# Nanobody swaps against glutathione S-transferase AN1595

The target is the C-terminal domain of glutathione S-transferase AN1595 from Emericella nidulans.

Target sequence: SSLDFVQIIRWISFTNTDVVTRMASWVRPLIGYTPYSKEEVLKAQQQTTQAIGVFEDSLRDRKYLVGDRLTLADIMCVSLVSFGFAQIFDKEWREAFPYFSGWYMMVMHLPIMKAVVEEVPFVEEGLPNAPP

Starting nanobody, numbered sequentially along the chain: QVQLQESGGGLVQAGGSLRLSCAASGTTDSIDVMGWYRQAPGKERELVASILDDGTTNYADSVKGRFTISRDNAKNTVYLQMNSLKPEDTAVYYCAVAQEDSWSPLLFWVYWGQGTQVTVSS

The predicted pose of the binder on its target:
């Protein structure tokens, strides 16, 4: 429906603007790409965590982001957040986000995703908040 | 997929030198950041040195003046020259590279080597 289309675009836009930028601010100093500050990394971590809370709230009573079926919202958003699951959304962090993490694993293991993903990112221990 | 091949570790006396090398393969795109991490027994992994594709370097305070990082962009290879080695430099040293995603340019994929042991005896 046209309402579904609007919701799909909103999820993709939100993820690209709010989640991606926060994940970048979290990771870049930890790999030496930008100057390191413990306080700025903690701020980026907090802001990322707050943005993921939007996913967690919505996915508490939903299987998919929009409606009751797989849409481009799930496919695009799961691909973008996989960078987090590869590097910073570790076991301890995921304990606060069971619905988001469950949705991620469910979507990444669907047959359509398995055709393009050999190993699903799901890091045990993420990049430590420590100076380069 | 980026694959990393490390070499150059081993046993050395305090005051000695070692040179670590790490060659990256499996990509045609530029590698944005190359670096070395280390993990001593019972400690967290720490970044030792990093070098960007424009030559900008960063060093942990504990190695400044003793270690030098460099890279050969034509060979996609990063080097760590370790001089004046101390027993506290003993650790497994890991090569890591970061490559900006072509579709989401703020994000980086980080790839890790398997690690090479460096042991500095007193």
């Amino acid at each position: 429906s046209s309402l579904d289309f609007v919701q799909i675009i909103r999820w993709i836009s939100f993820t690209n603007t709010d989640v991606v930028t926060r994940m970048a601010s979290w990771v870049r100093p930890l790999i030496g790409y930008t100057p390191y500050s413990k306080e700025e990394v903690l701020k980026a971590q907090q802001q990322t965590t707050q943005a993921i809370g939007v996913f967690e709230d919505s996915l508490r009573d939903r299987k998919y982001l929009v409606g009751d079926r797989l849409t481009l919202a799930d496919i695009m958003c799961v691909s973008l957040v996989s960078f987090g699951f590869a590097q910073i959304f570790d076991k301890e962090w995921r304990e606060a986000f069971p619905y988001f993490s469950g949705w991620y694993m469910m979507v990444m293991h669907l047959p359509i995703m398995k055709a393009v993903v050999e190993e699903v990112p799901f890091v045990e221990e993420g990049l430590p908040n420590a100076p380069p | 997929q980026v694959q990393l091949q490390e070499s150059g570790g081993g046993l050395v006396q305090a005051g000695g030198s070692l040179r670590l090398s790490c060659a990256a393969s499996g990509t045609t795109d530029s590698i944005d950041v190359m670096g070395w991490y280390r993990q001593a027994p019972g400690k967290e992994r720490e970044l030792v040195a990093s070098i960007l594709d424009d030559g900008t370097t960063n060093y942990a305070d504990s190695v400044k003046g003793r270690f030098t990082i460099s890279r050969d962009n034509a060979k996609n290879t990063v080097y760590l020259q370790m001089n004046s080695l101390k027993p506290e430099d003993t650790a497994v040293y890991y090569c890591a590279v970061a490559q900006e995603d072509s579709w989401s340019p703020l994000l980086f994929w980080v790839y890790w080597g398997q690690g090479t042991q460096v042991t500095v005896s007193s």

All structures and binding outcomes here are computational predictions, and none comes from an assay.

## Trial 1: E100K/V110I

Predicted affinity after E100K/V110I stands above that of the starting design. In the binder's CDR3 loop, E100 has no stable contact, whereas K100 lies against target Y33 and hydrogen-bonds to it, as lysine's long chain and terminal amine allow. The slightly larger I110 stays against target Q87 and adds target I31, though V110's backbone hydrogen bond to Q87 goes. Binder W109 also leaves target A86. Either swap could supply the gain, and both enter the running best.

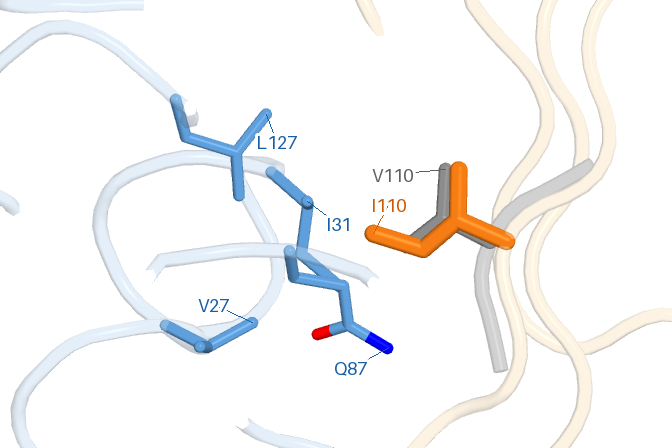
V110I beside target V27, I31, Q87 and L127, with the old side chain gray, the new one orange and target residues blue. Each close-up shows one of several predicted models, with close polar atoms joined by dashes; only those that persist from model to model count as bonds in the text.

## Trial 2: F108V/I110S

The F108V/I110S variant looks like a far worse binder than the running best in the model, with no reliable placement on the target. Binder F108 normally nestles among target R28, I31 and Y33, its backbone hydrogen-bonded to Q87. Both swaps remove nonpolar surface, probably leaving this patch poorly covered.

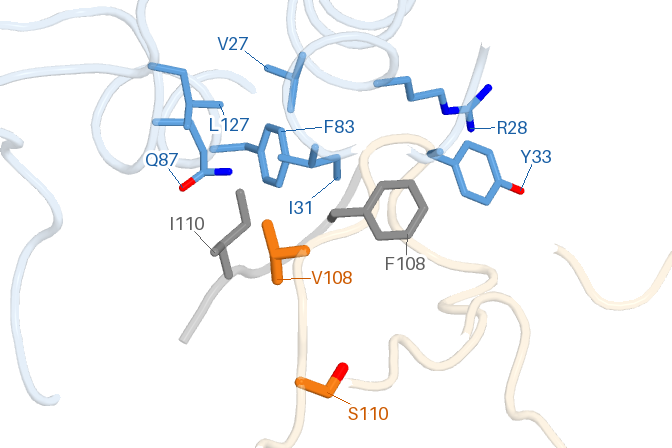
F108V/I110S near target R28, I31, Y33 and Q87.

## Trial 3: V33T/I110M

Owing to V33T/I110M, the modelled complex weakens sharply, and its geometry becomes uncertain. Binder V33, in CDR1, normally rests on target Y33. Threonine adds polarity there, while methionine puts a longer, more flexible chain where I110 meets target I31 and Q87. Either could be responsible.

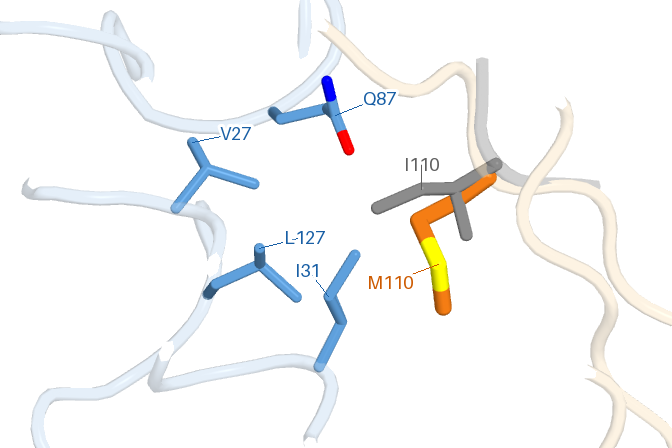
I110M beside target V27, I31, Q87 and L127.

## Trial 4: L52M/I110T

With L52M/I110T, this binder is predicted to grip the target far worse, and no trustworthy arrangement emerges. Binder L52, in CDR2, is another partner of target Y33, and methionine may fit there less snugly. Threonine keeps isoleucine's branching, but its smaller size and hydroxyl may suit target I31 poorly.

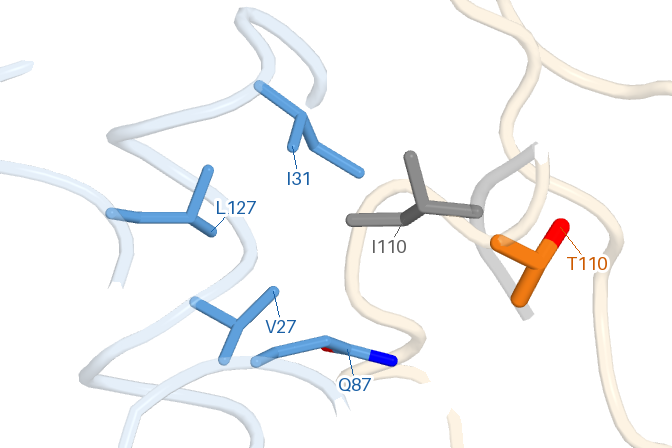
I110T laid onto the earlier design's pose, beside target V27, I31, Q87 and L127.

## Trial 5: L52D/Y59Q

Computed affinity after L52D/Y59Q stands far below that of the running best. Binder D52 loses leucine's contact with target Y33, while position 59 only grazes target P132 before and after. A short, charged side chain replacing the ring's nonpolar partner is the likelier cause, though the pair does not isolate it.

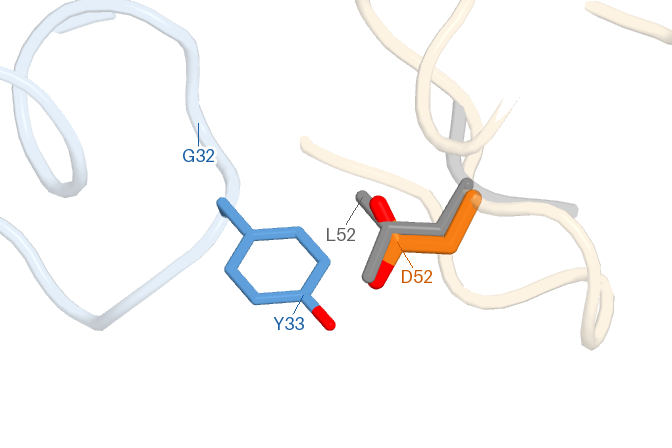
L52D beside target G32 and Y33.

## Trial 6: K100Y/I110T

The K100Y/I110T variant is predicted to be a much worse binder than the running best, and it sits differently on the target. Binder Y100 still meets target Y33 but lacks lysine's hydrogen bond, and T110 loses hold of target I31 and Q87. I110T also accompanies the large loss in trial 4, which makes it a suspect.

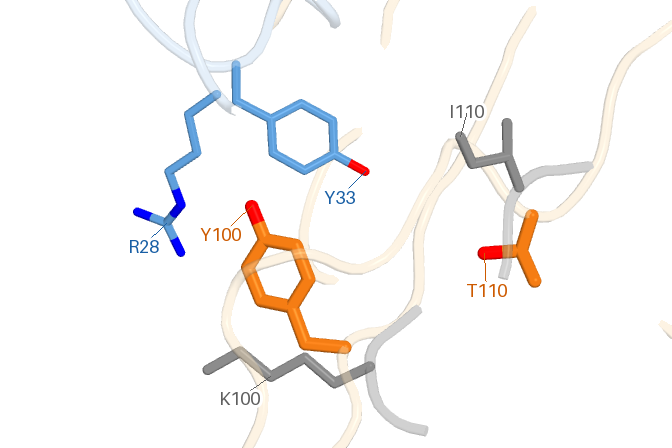
K100Y/I110T near target R28 and Y33, with the old binder laid onto the new pose.

## Trial 7: S50Q/Y59F

After S50Q/Y59F, the modelled complex stays about as strong as before. Binder S50 only brushes target I31 and G32, whereas the longer Q50 hydrogen-bonds to the I31 backbone. Binder F59 loses tyrosine's faint touch on target P132. Elsewhere, binder W109 and I110 pick up target A86 and L127 respectively, but binder Y37 loses its hydrogen bond to the target L30 backbone. These changes may cancel, and neither swap is kept.

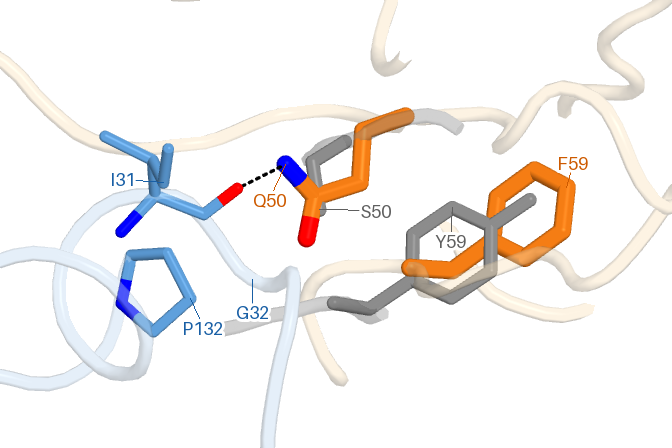
S50Q/Y59F near target I31, G32 and P132.

## Trial 8: Y59F/L106S

With Y59F/L106S, this binder is expected to grip the target about the same. Binder S106 gives up leucine's contact with target V20 but keeps the backbone hydrogen bond to target R28, suggesting that the leucine side chain is dispensable. Position 59 still skims target P132. Binder W109 regains target A86, while K100 no longer lies against target Y33. The running best is unchanged.

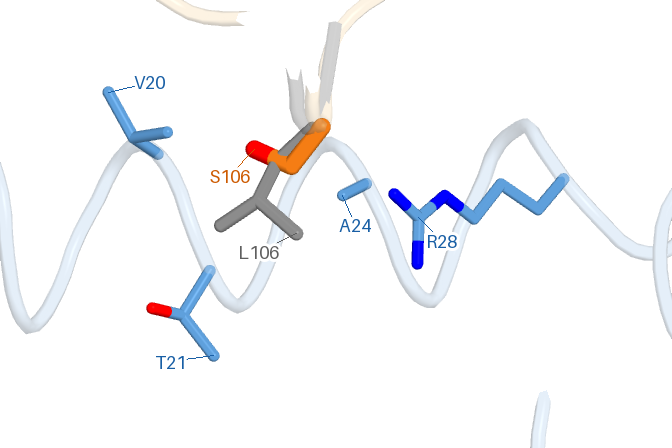
L106S beside target V20, T21, A24 and R28.

## Trial 9: L107V/I110N

Predicted affinity after L107V/I110N falls far below that of the running best, with no dependable structure. Binder L107 normally covers a hydrophobic patch of target V20, M23 and F83. Valine may be too short to span it, and polar asparagine may replace I110 poorly against target I31.

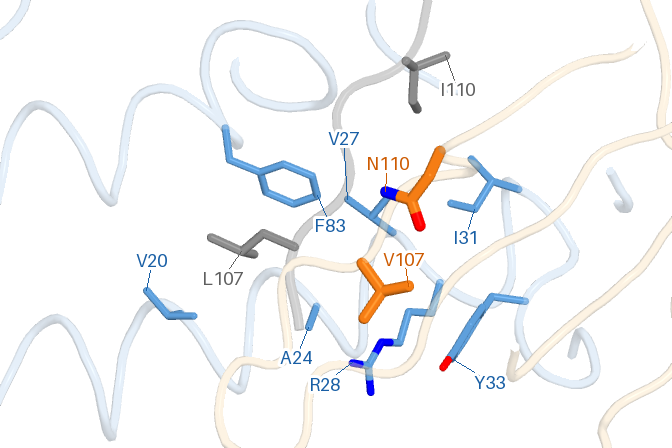
L107V/I110N near target V20, A24, I31 and F83.

## Trial 10: S104N/I110W

The S104N/I110W variant looks like a far worse binder than the running best in the prediction, which cannot place it securely. Binder S104 makes only glancing contact with target L80, so crowding by tryptophan near target I31 and Q87 is the more plausible, though unproven, explanation.

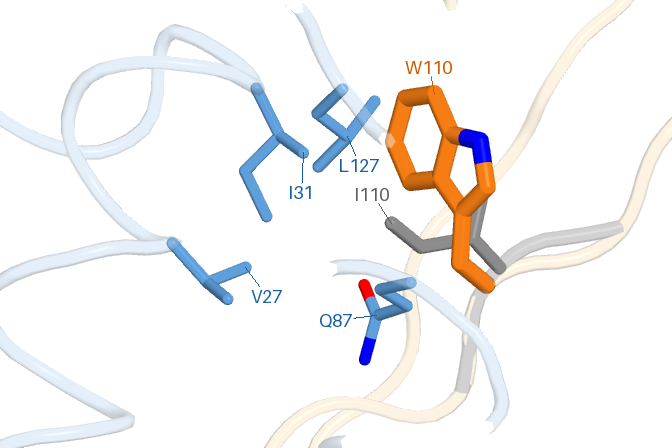
I110W beside target V27, I31, Q87 and L127.

## Trial 11: A98Y/P105E

Owing to A98Y/P105E, the computed complex weakens greatly and has no clear arrangement. Binder A98 just reaches target I31, and a tyrosine may not fit there. The backbone of binder P105 normally hydrogen-bonds to target R28, so losing proline's rigidity could also unsettle the loop.

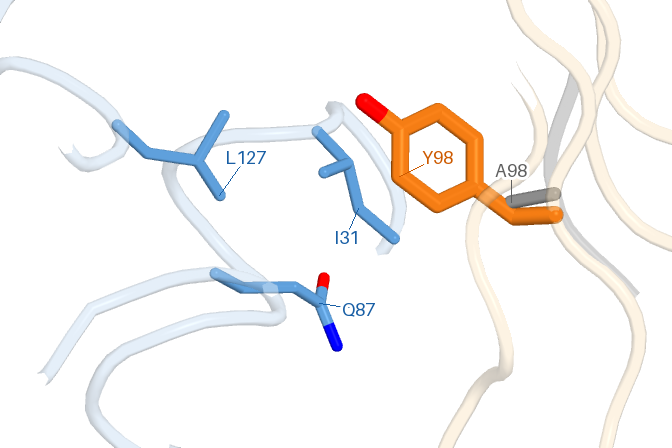
A98Y beside target I31, Q87 and L127.

## Trial 12: L52S/L106W

With L52S/L106W, this binder's predicted grip is far worse, and its position is uncertain. Serine probably cannot replace binder L52 against target Y33. Although binder position 106 accepts a small residue in trial 8, a bulky one might crowd target V20 or disturb the backbone bond to R28.

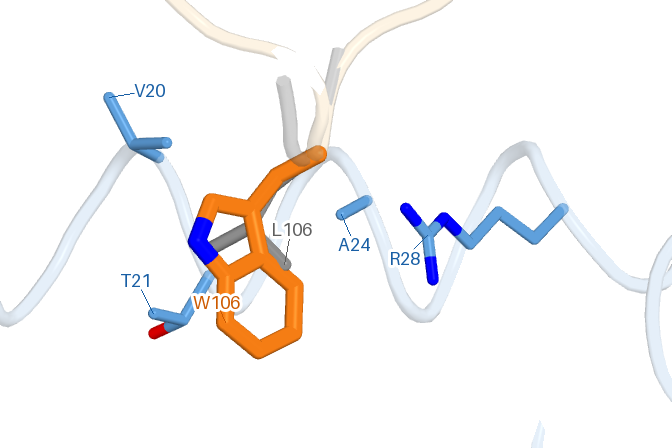
L106W beside target V20, T21, A24 and R28.

## Trial 13: P105Q/F108W

Expected affinity after P105Q/F108W stands far below that of the running best. With no credible structure, the causes are guesses: glutamine may loosen the binder backbone that meets target R28, and tryptophan may overfill F108's place among target R28, I31 and Y33.

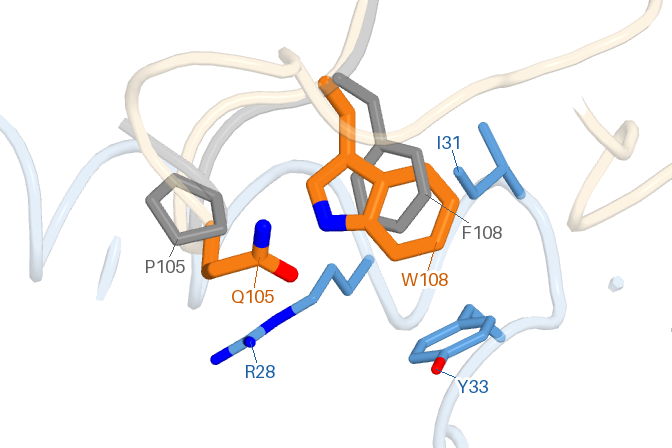
P105Q/F108W near target R28, I31 and Y33.

## Trial 14: K100M/S104F

The K100M/S104F variant is modelled as a worse binder than the running best. Binder M100 stays against target Y33 but loses the hydrogen bond, while F104 makes fuller contact with target L80 than serine does. Losing lysine's amine may outweigh the added contact, though the effects are not separated.

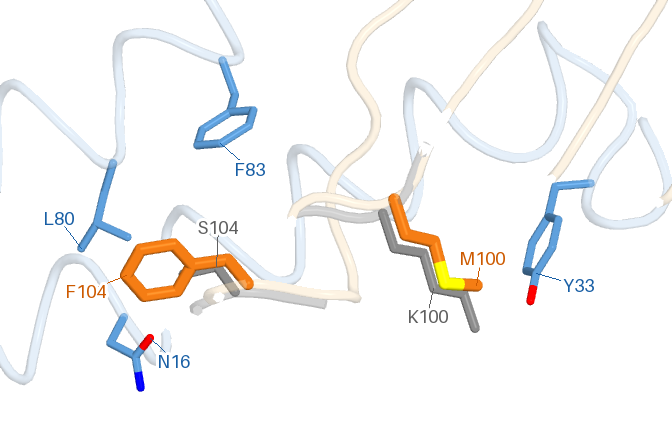
K100M/S104F near target N16, Y33, L80 and F83.

## Trial 15: K100R/L107P

Owing to K100R/L107P, the predicted complex weakens severely, leaving no reliable geometry. Arginine preserves the positive charge beside target Y33. Proline is the stronger suspect, since it constrains the binder backbone and removes the leucine that covers target V20, M23 and F83.

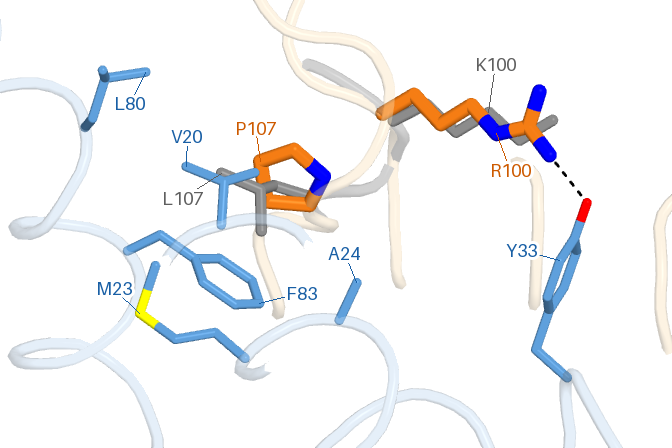
K100R/L107P near target V20, M23, Y33 and F83.

## Trial 16: D101S/S104V

With D101S/S104V, this binder is predicted to grip the target better. Binder S101 keeps aspartate's contact with target F83, and V104 lightly touches target V20 and F83 as well as L80. The clearest change is at unedited binder W103, which now settles against target S79, L80 and F83. Removing a charge and adding a small nonpolar group may help the loop approach this largely hydrophobic surface. Both swaps join the running best, and neither can be credited alone.

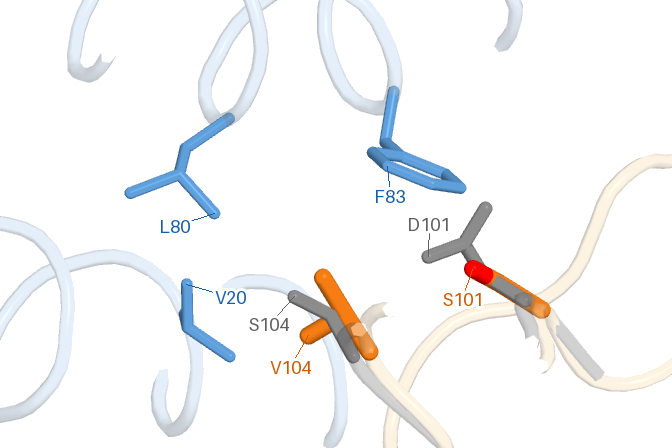
D101S/S104V beside target V20, L80 and F83.

## Trial 17: F108Y/W109Y

Computed affinity after F108Y/W109Y stands far below that of the new running best, with no convincing placement. Binder Y108 adds a hydroxyl where phenylalanine meets target R28, I31 and Y33, and Y109 offers target F83 a smaller ring than tryptophan. Aromatic character alone appears insufficient in at least one of these positions.

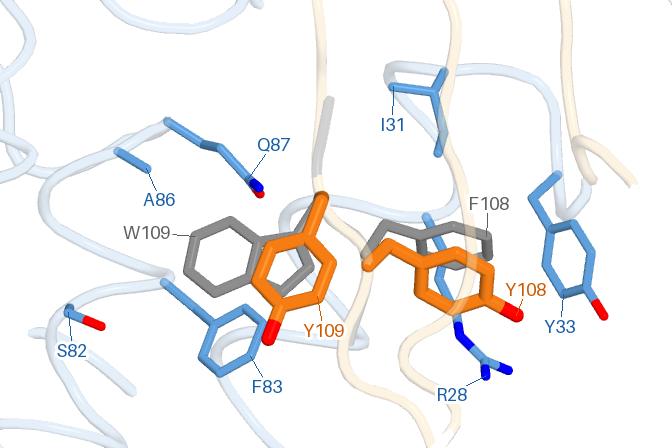
F108Y/W109Y laid onto the earlier design's pose, near target R28, I31, Y33 and F83.

## The overall best: E100K/D101S/S104V/V110I

The best design comes from trial 16 and is predicted to bind far better than the starting nanobody.

Final sequence: QVQLQESGGGLVQAGGSLRLSCAASGTTDSIDVMGWYRQAPGKERELVASILDDGTTNYADSVKGRFTISRDNAKNTVYLQMNSLKPEDTAVYYCAVAQKSSWVPLLFWIYWGQGTQVTVSS

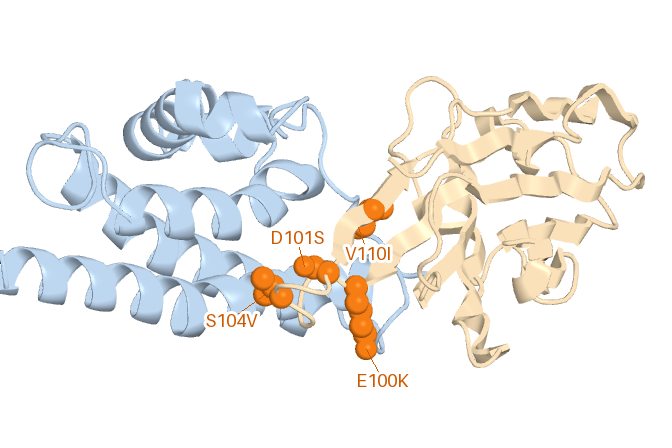
The whole final complex, with the target pale blue, the binder pale orange and the side chains changed by E100K/D101S/S104V/V110I as orange spheres.

## What this target wants from a binder

The predictions favor a largely hydrophobic CDR3. Binder W103, L107 and W109 gather around target F83, with L107 extending to target V20, M23 and A24, and the small, uncharged pair S101 and V104 suits this region. Backbone hydrogen bonds tie binder P105 and L106 to target R28, and binder F108 to target Q87.

Around target Y33, they favor nonpolar binder V33, L52 and F108, with lysine at 100 adding a hydrogen bond. Binder position 110 appears to need a compact, branched, nonpolar side chain such as isoleucine, which finishes against target Q87 and L127. In the framework, binder Y37 meets target L30 and P128, L47 meets P132, and W112 meets L127.

Binder positions 50, 59 and 106 tolerate some change. The predictions argue against polar, long or bulky replacements at 110, and against disturbing L52, P105, L107 or F108, although each of these warnings rests on paired swaps.